The target is sporulation protein YqfC from a Syntrophomonadaceae bacterium.

Target sequence: MPRNPGDKIEKLMGDMLDLPKDLVLELPRLIIIGNKELYLQNHKGIIDYSHELIRINLVRGYLEVQGESLQIRTIIPDEITIAGKISGVKFIE

Starting antibody Fv, numbered sequentially along each chain: VH: QVQLQESGPGLVKPSETLSLTCSVSGGSINSHVWTWIRQPPGKGLEWVGYIISGSYTNYNPSLKSRITISVAPSKNHFSLELTSMTAADTAVYYCARGPDDSPFSLAYWGQGTLVTVSS VL: DIVMTQSPVSLPVTPGEPASISCNSSQSLLGFDDDDQLDWYLQKPGQSPKLMIYLASNRAFGVPDRFSGSGSGTDFTLKISRVEAEDVGVYYCMQEIDLLLTFGPGTRVDIK

Predicted starting complex, target first:
Amino acid sequence: MPRNPGDKIEKLMGDMLDLPKDLVLELPRLIIIGNKELYLQNHKGIIDYSHELIRINLVRGYLEVQGESLQIRTIIPDEITIAGKISGVKFIE
Amino acid sequence: QVQLQESGPGLVKPSETLSLTCSVSGGSINSHVWTWIRQPPGKGLEWVGYIISGSYTNYNPSLKSRITISVAPSKNHFSLELTSMTAADTAVYYCARGPDDSPFSLAYWGQGTLVTVSS
Amino acid sequence: DIVMTQSPVSLPVTPGEPASISCNSSQSLLGFDDDDQLDWYLQKPGQSPKLMIYLASNRAFGVPDRFSGSGSGTDFTLKISRVEAEDVGVYYCMQEIDLLLTFGPGTRVDIK
């Protein structure tokens, strides 16, 4: 598992070699580790926050994270990290 | 580094609206959790509310009907409006922010500004 | 709603001796991965509050190692191993488990 955002980005870019780099840098980038941790880059802010539901705005639509004991671990420019027991993740447009 | 500074009127008449601004340097208002706290003279700390990433707000239930917290991203400010002020609202008002790895733990504080409600 | 209490209300201290402050919550503050959502603040006379301990036991940046936090669930303790004159002020605990921030009533630490 990557230990910081920089390591995760390099891994994702390697896996997406067949896409134009400028398109890749603009997309929301989502990494889920098991059902416990979620990393989201290129978000547009938080819409809703509770221990059962977190909604995060995207350039198009929003991301919905459902679960139990959900907590925002970090929130920095362009990246949000969520921990908890994740039961569902949906892209809503 | 991250610096926060409150500004606004020191005196507010009863029933009027308090408007305070927190100026932020060394960080972006569109990230993090930005919090208002107040302290009546000689008393303890009371959370007023916060705004997350410039969009999601949560307020102290005892004050909720009177609070609006918002951001002005172009000025890198966030603001507190508290309506229908009474003597009970006389307090030092602080703005604060948490560190990246514990967003609700208030690591950075402004110097505080005293607001007195008096006729 | 979560109620926070602290004891003692006032704690006279002698420099060089240990000190201990208690904080209790009406509900468990234990979060995901057993992180207790409890912070400690010190407000020195005439100053803004300063974060001392976060998530029950982590010292904040620049806080001397004579300060430590312990406890879990509903019962928490802040300890000062050797009190110094600069440690006087009011200590507040704060919970964040229910996404509302609730401070305890404070413990005043003063030199005897």
């Amino acid at each position: 598992m990557p230990r910081n955002p920089g390591d995760k980005i390099e891994k994702l870019m390697g896996d997406m070699l067949d896409l134009p780099k400028d398109l890749v840098l603009e997309l929301p980038r989502l990494i889920i580790i098991g059902n416990k941790e979620l990393y989201l880059q290129n978000h547009k802010g938080i819409i809703d926050y509770s221990h059962e539901l977190i909604r995060i705005n995207l350039v198009r639509g929003y991301l919905e994270v459902q679960g139990e004991s959900l907590q925002i671990r970090t929130i920095i420019p362009d990246e949000i990290t969520i921990a908890g027991k994740i039961s569902g993740v949906k892209f809503i447009e | 580094q991250v610096q926060l500074q409150e500004s606004g009127p020191g005196l507010v008449k009863p029933s009027e609206t308090l408007s305070l601004t927190c100026s932020v340097s060394g960080g972006s208002i569109n990230s993090h959790v930005w919090t208002w706290i107040r302290q009546p003279p000689g008393k303890g700390l009371e959370w007023v509310g916060y705004i997350i990433s410039g969009s999601y707000t949560n307020y102290n239930p005892s004050l909720k009907s009177r609070i609006t917290i918002s951001v002005a991203p172009s000025k890198n400010h966030f603001s507190l409006e508290l309506t229908s002020m009474t003597a009970a609202d006389t307090a030092v008002y602080y703005c604060a922010r948490g560190p990246d790895d514990s967003p609700f733990s208030l690591a950075y504080w402004g110097q505080g500004t005293l607001v007195t409600v008096s006729s | 709603d979560i109620v926070m209490t602290q004891s003692p209300v006032s704690l006279p201290v002698t420099p060089g001796e240990p000190a201990s402050i208690s904080c209790n919550s009406s509900q468990s503050l234990l979060g995901f991965d057993d992180d207790d959502q409890l912070d400690w603040y010190l407000q020195k006379p005439g100053q803004s509050p300063k974060l001392m301990i976060y998530l029950a036991s982590n010292r904040a940046f620049g806080v001397p190692d004579r300060f430590s936090g312990s406890g879990s669930g509903t019962d928490f303790t802040l300890k000062i191993s050797r009190v110094e004159a600069e440690d006087v002020g009011v200590y507040y605990c704060m919970q964040e488990i229910d996404l509302l921030l609730t401070f305890g009533p404070g413990t005043r630490v003063d030199i005897k």

All structures and effects on binding here are computed predictions, not measurements.

Q: What do heavy S55N and Y56L, both in CDR-H2, do to the starting design?

A: The prediction is essentially unchanged, so the start remains the incumbent. Heavy Asn55 keeps serine's hydrogen bond to the backbone of target Ile46. Heavy Leu56 covers target Ile46, Asp48 and Tyr49 as tyrosine did and adds Ile47, but cannot hydrogen-bond to the Tyr49 backbone. Heavy Ile52 also loses Tyr49. Gains and losses may roughly cancel.

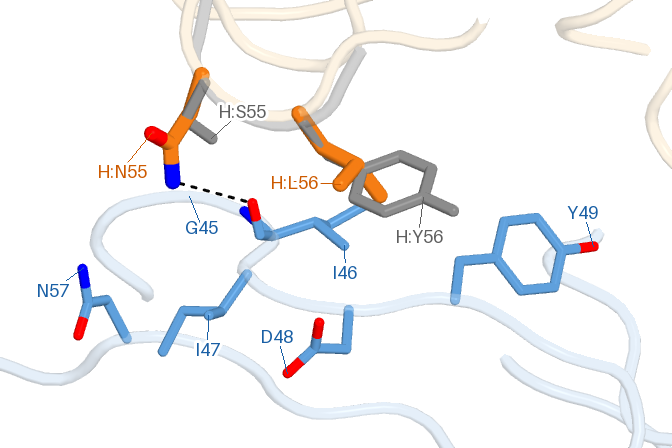
Heavy Y56L and S55N near target Ile46 and Tyr49, with old side chains gray, new ones orange and target residues blue. In every panel, a dashed line is a polar contact in that particular model; the text goes by what most predictions agree on, which may be fewer bonds.

Q: How does heavy S55R fare with light F32I?

A: It ranks far lower, and the complex cannot be placed reliably. In the incumbent, light Phe32 of CDR-L1 spreads over target Lys36, Ser69, Ala83, Gly84 and Lys85. Branched isoleucine may cover that patch poorly, or arginine may be too bulky beside target Ile46.

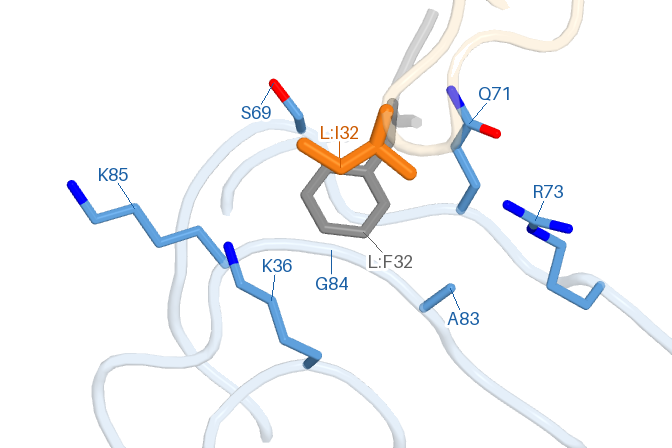
Light F32I with target Lys36, Ser69 and Ala83 to Lys85.

Q: What about heavy S102D in CDR-H3 with light D98I in CDR-L3?

A: Predicted affinity decreases sharply, and no dependable binding arrangement emerges. Heavy Ser102 only grazed target Arg73, as light Asp98 did target His51. Such slight contacts do not explain the drop.

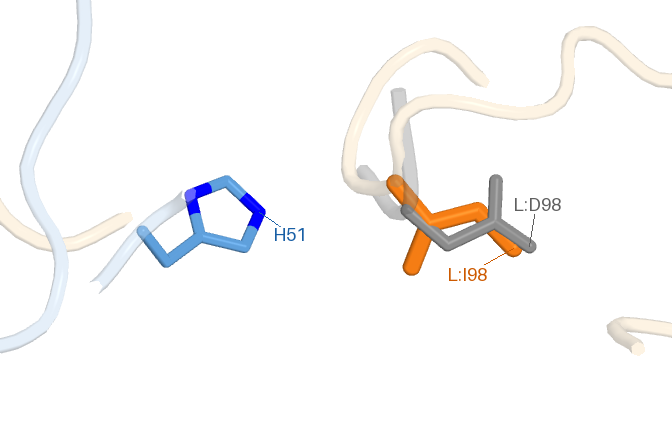
Light D98I near target His51, with the variant laid onto the earlier design's pose.

Q: What follows from heavy S31N in CDR-H1 and light F32Y?

A: The variant comes out behind in the prediction. Heavy Asn31 stays against target Pro77 and adds a hydrogen bond to Asp78, while heavy Asp100 gains a backbone bond with target Ile75. Light Tyr32 keeps phenylalanine's patch except for target Ala83. The contacts offer no clear cause, and the extra hydrogen bonds bring no net benefit.

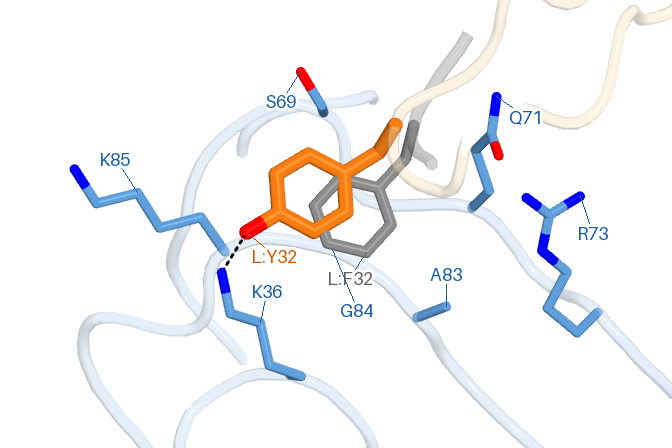
Light F32Y with target Lys36, Ser69 and Ala83 to Lys85.

Q: How do heavy H32Y in CDR-H1 and heavy I52L in CDR-H2 compare?

A: They are predicted to strengthen binding, and this design becomes the incumbent. Heavy His32 touched target Ile76 and hydrogen-bonded to the Ile75 backbone; tyrosine gives up that bond but lies across both Ile76 and Pro77. Heavy Leu52 retains target Ile46 and Tyr49 and also reaches Ile75. Fuller coverage of these nonpolar side chains plausibly explains the pair's gain.

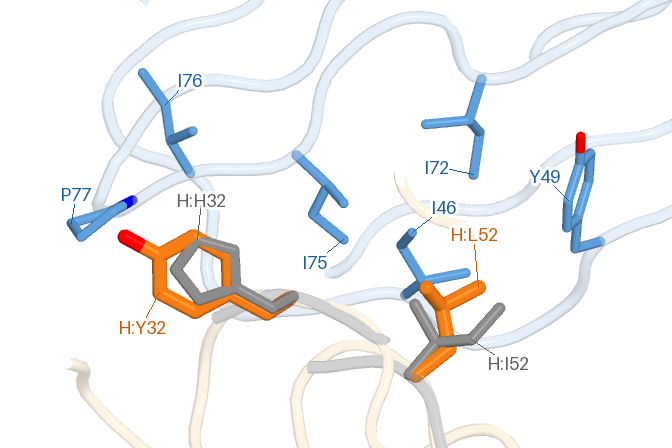
Heavy I52L and H32Y against target Ile46, Tyr49 and Ile75 to Pro77.

Q: What happens when heavy L52I accompanies light L99P in CDR-L3?

A: The predicted effect is strongly negative. Heavy Ile52 holds only target Ile46, losing Tyr49 and Ile75, and light Pro99 keeps target Tyr49 and His51 but drops Ser50. Heavy Tyr32 also leaves target Ile76, and light Phe32 loses a backbone hydrogen bond to target Gln71. Proline's rigid ring may reshape the loop and shift the wider fit.

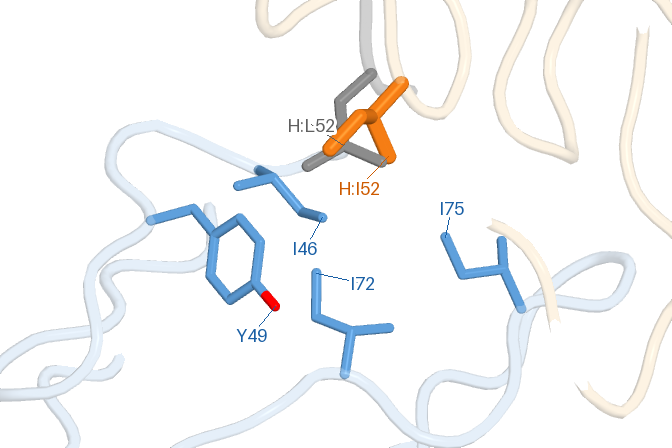
Heavy L52I with target Ile46, Tyr49, Ile72 and Ile75.

Q: Where do heavy Y56S and heavy P103S, the latter in CDR-H3, leave the design?

A: It falls far behind in the prediction, with no trustworthy placement. Heavy Tyr56 covered target Ile46, Asp48 and Tyr49, while heavy Pro103 rested on the target strand from Arg73 to Ile75. Small, polar serines probably remove too much nonpolar surface.

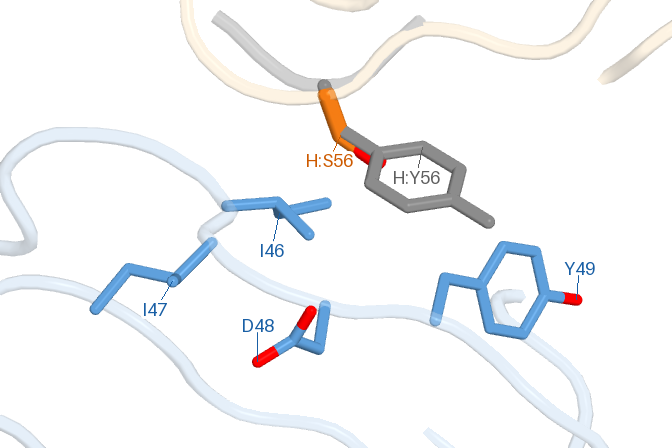
Heavy Y56S near target Ile46 to Tyr49, with the variant laid onto the earlier design's pose.

Q: What is the effect of heavy Y56F with light F32H?

A: The variant ranks much lower. Heavy Phe56 spans target Ile46 to Tyr49 but has no hydroxyl to bond to the Tyr49 backbone. Light His32 retains only target Ala83 and Gly84, losing Lys36, Ser69, Lys85 and the bond to Gln71. Since leucine at heavy 56 lost the same hydrogen bond in a neutral trial, the smaller, more polar histidine is the likelier cause.

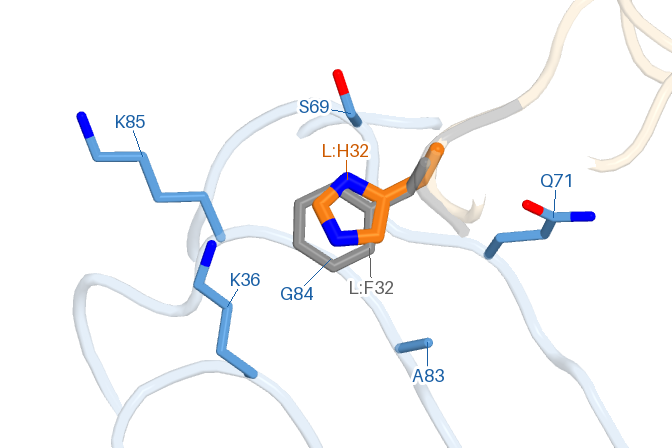
Light F32H with target Lys36, Ser69, Gln71 and Ala83 to Lys85.

Q: How do heavy S31Y and P103N perform?

A: They are predicted to weaken binding greatly. Heavy Tyr31 extends serine's contact with target Ile76 and Pro77 to His43 and Asp78, hydrogen-bonding to the latter. Heavy Asn103, however, trades proline's contact with target Arg73 to Ile75 for a bond to the Ile72 backbone, and light Phe32 loses its bond to target Gln71. Leaving that strand may cost more than tyrosine adds.

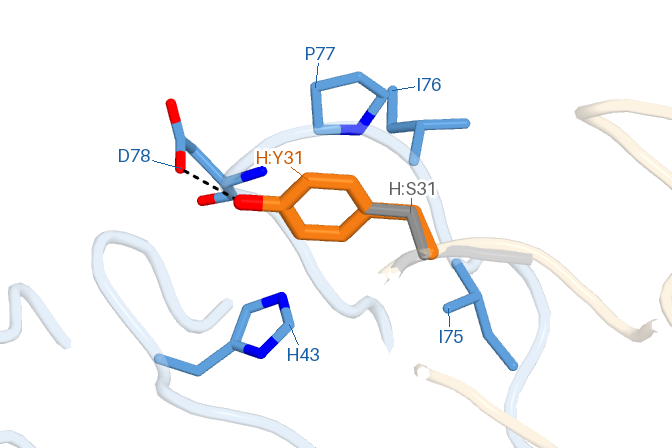
Heavy S31Y with target His43 and Ile75 to Asp78.

Q: What comes of heavy Y32M with light F32I?

A: Predicted affinity decreases steeply, and the binding position is uncertain. The substitutions remove the rings lying on target Ile76 and Pro77 and on the Lys36 and Lys85 patch. Both trials with light Ile32 end this way, suggesting that this patch prefers a flat ring, though neither tests it alone.

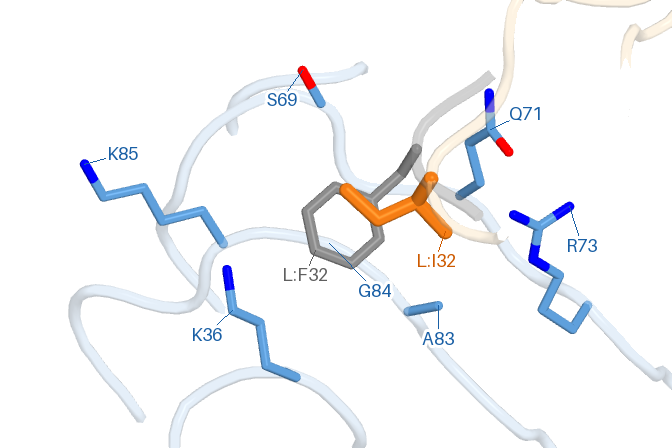
Light F32I with target Lys36, Ser69 and Ala83 to Lys85.

Q: And heavy L52I paired with heavy S55T?

A: The variant ranks about level with the incumbent, which stays. Heavy Ile52 loses target Ile75 but keeps Ile46 and Tyr49. Heavy Thr55 preserves the bond to the target Ile46 backbone and touches Gly45, which heavy Ser53 relinquishes. Isoleucine is tolerated here, pointing toward light Pro99, or its combination with heavy Ile52, as the source of that earlier drop.

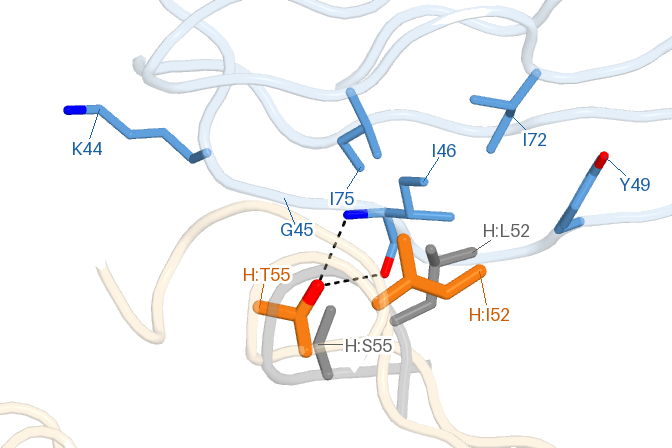
Heavy L52I and S55T near target Gly45, Ile46, Tyr49 and Ile75.

Q: What do heavy P103A and light Q37L in CDR-L1 do?

A: The predicted effect is positive, and both enter the incumbent. Heavy Ala103 touches target Thr74 and forms a backbone-to-backbone hydrogen bond with Arg73. Unlike proline, alanine has an amide hydrogen to donate. Serine and asparagine do too, yet their variants ranked far lower, so a small nonpolar side chain may also matter.

Light Leu37, like glutamine, only brushes target Gln71, and now Arg73 as well. Light Asp35 gains contact with target Arg73, while target Ala83 passes from light Phe32 to Asp33, and the bond to target Gln71 from light Phe32 to Ile97. Neither substitution can take sole credit.

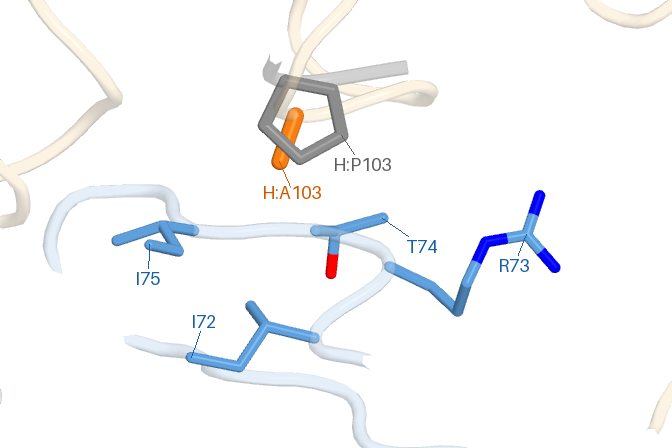
Heavy P103A beside target Ile72 to Ile75.

Q: How does heavy S55G fare with light F32Y?

A: The pair comes out ahead in the prediction and is carried forward. Heavy Gly55 loses serine's bond to target Ile46, but heavy Ser53 now bonds to that residue backbone to backbone, and heavy Tyr56 adds target Ile47. Glycine's flexibility may let the loop settle against the target. Light Tyr32 touches the same residues as phenylalanine. It also appeared in a lower-ranking variant, so any benefit from it may depend on context.

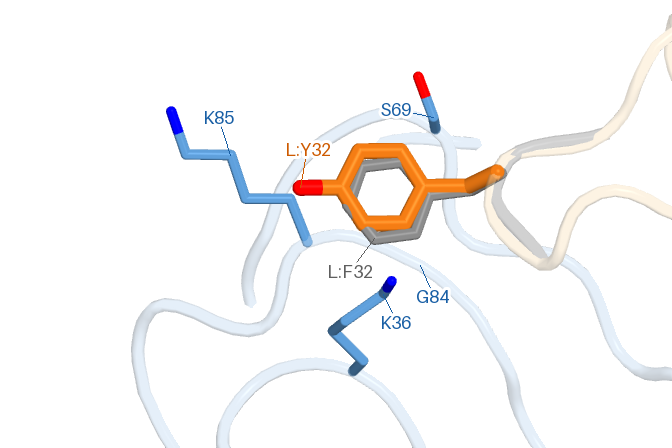
Light F32Y with target Lys36, Ser69, Gly84 and Lys85.

Q: What about heavy D101Q in CDR-H3 with light N58Y in CDR-L2?

A: This variant ranks lower. Heavy Asp101 lay against target Arg3, whereas glutamine merely skims Arg73 and Thr74. Light 58 makes no lasting contact either way, and light Asp35 stops resting against target Arg73. Removing a negative charge near these arginines is a plausible cause.

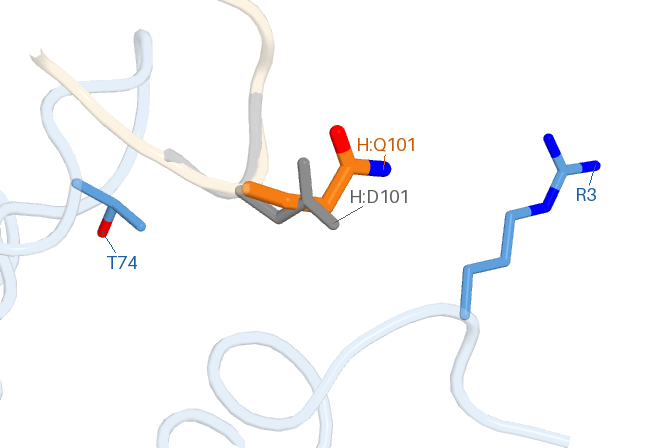
Heavy D101Q with target Arg3 and Thr74.

Q: What results from heavy D100H in CDR-H3 and light Y32F?

A: Binding is predicted to weaken substantially. Heavy Asp100 sat against target Ile76, but histidine has only glancing contact with Thr74 and Ile76, and heavy Phe104 loses target Ile72. Light Phe32 keeps tyrosine's patch and adds target Ala83. The lost contacts suggest a disturbed CDR-H3, though the missing hydroxyl could contribute.

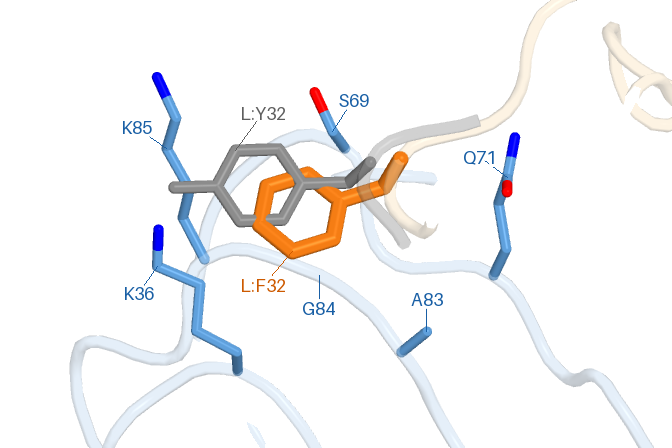
Light Y32F with target Lys36, Ser69, Gln71 and Ala83 to Lys85.

Q: How does heavy Y32G with light Y32F compare?

A: Predicted affinity decreases by a wide margin. Heavy Tyr32 covered target Ile76 and Pro77 and, in this incumbent, shared a backbone hydrogen bond with Ile75; glycine scarcely reaches Ile75. Light Phe32 keeps tyrosine's contacts, so the lost heavy-chain ring is the likelier cause.

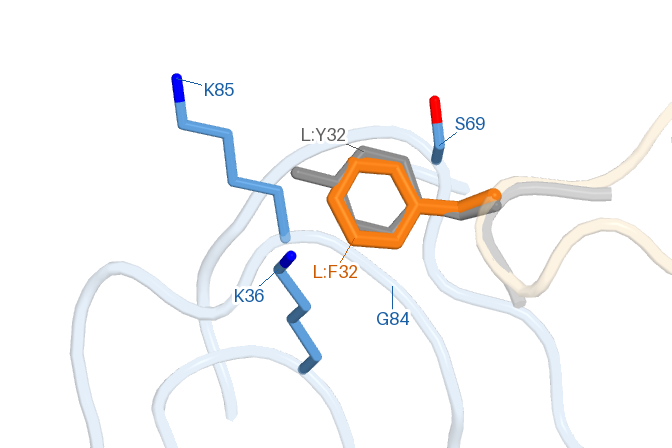
Light Y32F with target Lys36, Ser69, Gly84 and Lys85.

Q: Which design is best overall?

A: The one carrying heavy H32Y, I52L, S55G and P103A with light F32Y and Q37L. It ranks far higher than the start, and its interface is predicted with confidence.

Final sequence: VH: QVQLQESGPGLVKPSETLSLTCSVSGGSINSYVWTWIRQPPGKGLEWVGYILSGGYTNYNPSLKSRITISVAPSKNHFSLELTSMTAADTAVYYCARGPDDSAFSLAYWGQGTLVTVSS VL: DIVMTQSPVSLPVTPGEPASISCNSSQSLLGYDDDDLLDWYLQKPGQSPKLMIYLASNRAFGVPDRFSGSGSGTDFTLKISRVEAEDVGVYYCMQEIDLLLTFGPGTRVDIK

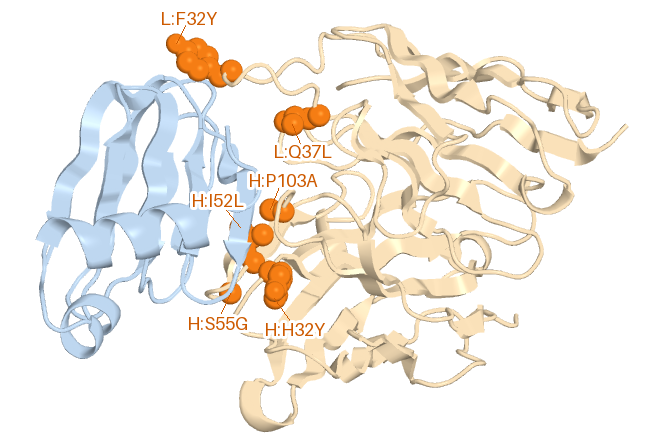
The whole final complex, with the target pale blue, the binder pale orange and side chains that differ from the start as orange spheres.

Q: What does this target want from a binder?

A: The predictions favor broad hydrophobic coverage backed by main-chain hydrogen bonds, although paired substitutions leave individual contributions uncertain. Target Ile46 to Tyr49 suits leucine or isoleucine at heavy 52 and a large side chain at heavy 56, helped by heavy Phe104 and light Leu99 around Tyr49. Target Ile76 and Pro77 suit tyrosine at heavy 32, and the Lys36 and Lys85 patch suits tyrosine or phenylalanine at light 32.

Glycine at heavy 55 and alanine at heavy 103 accompany new backbone bonds to target Ile46 and Arg73. Acidic residues complement the target's arginines: light Asp33 and Asp35 form salt bridges with Arg73, and light Asp35 and heavy Asp101 meet Arg3.

The predictions argue against stripping the ring from position 32 of either chain, polar side chains at heavy 103, proline at light 99, replacing heavy Asp100 or Asp101, and enlarging heavy 31 merely to add hydrogen bonds.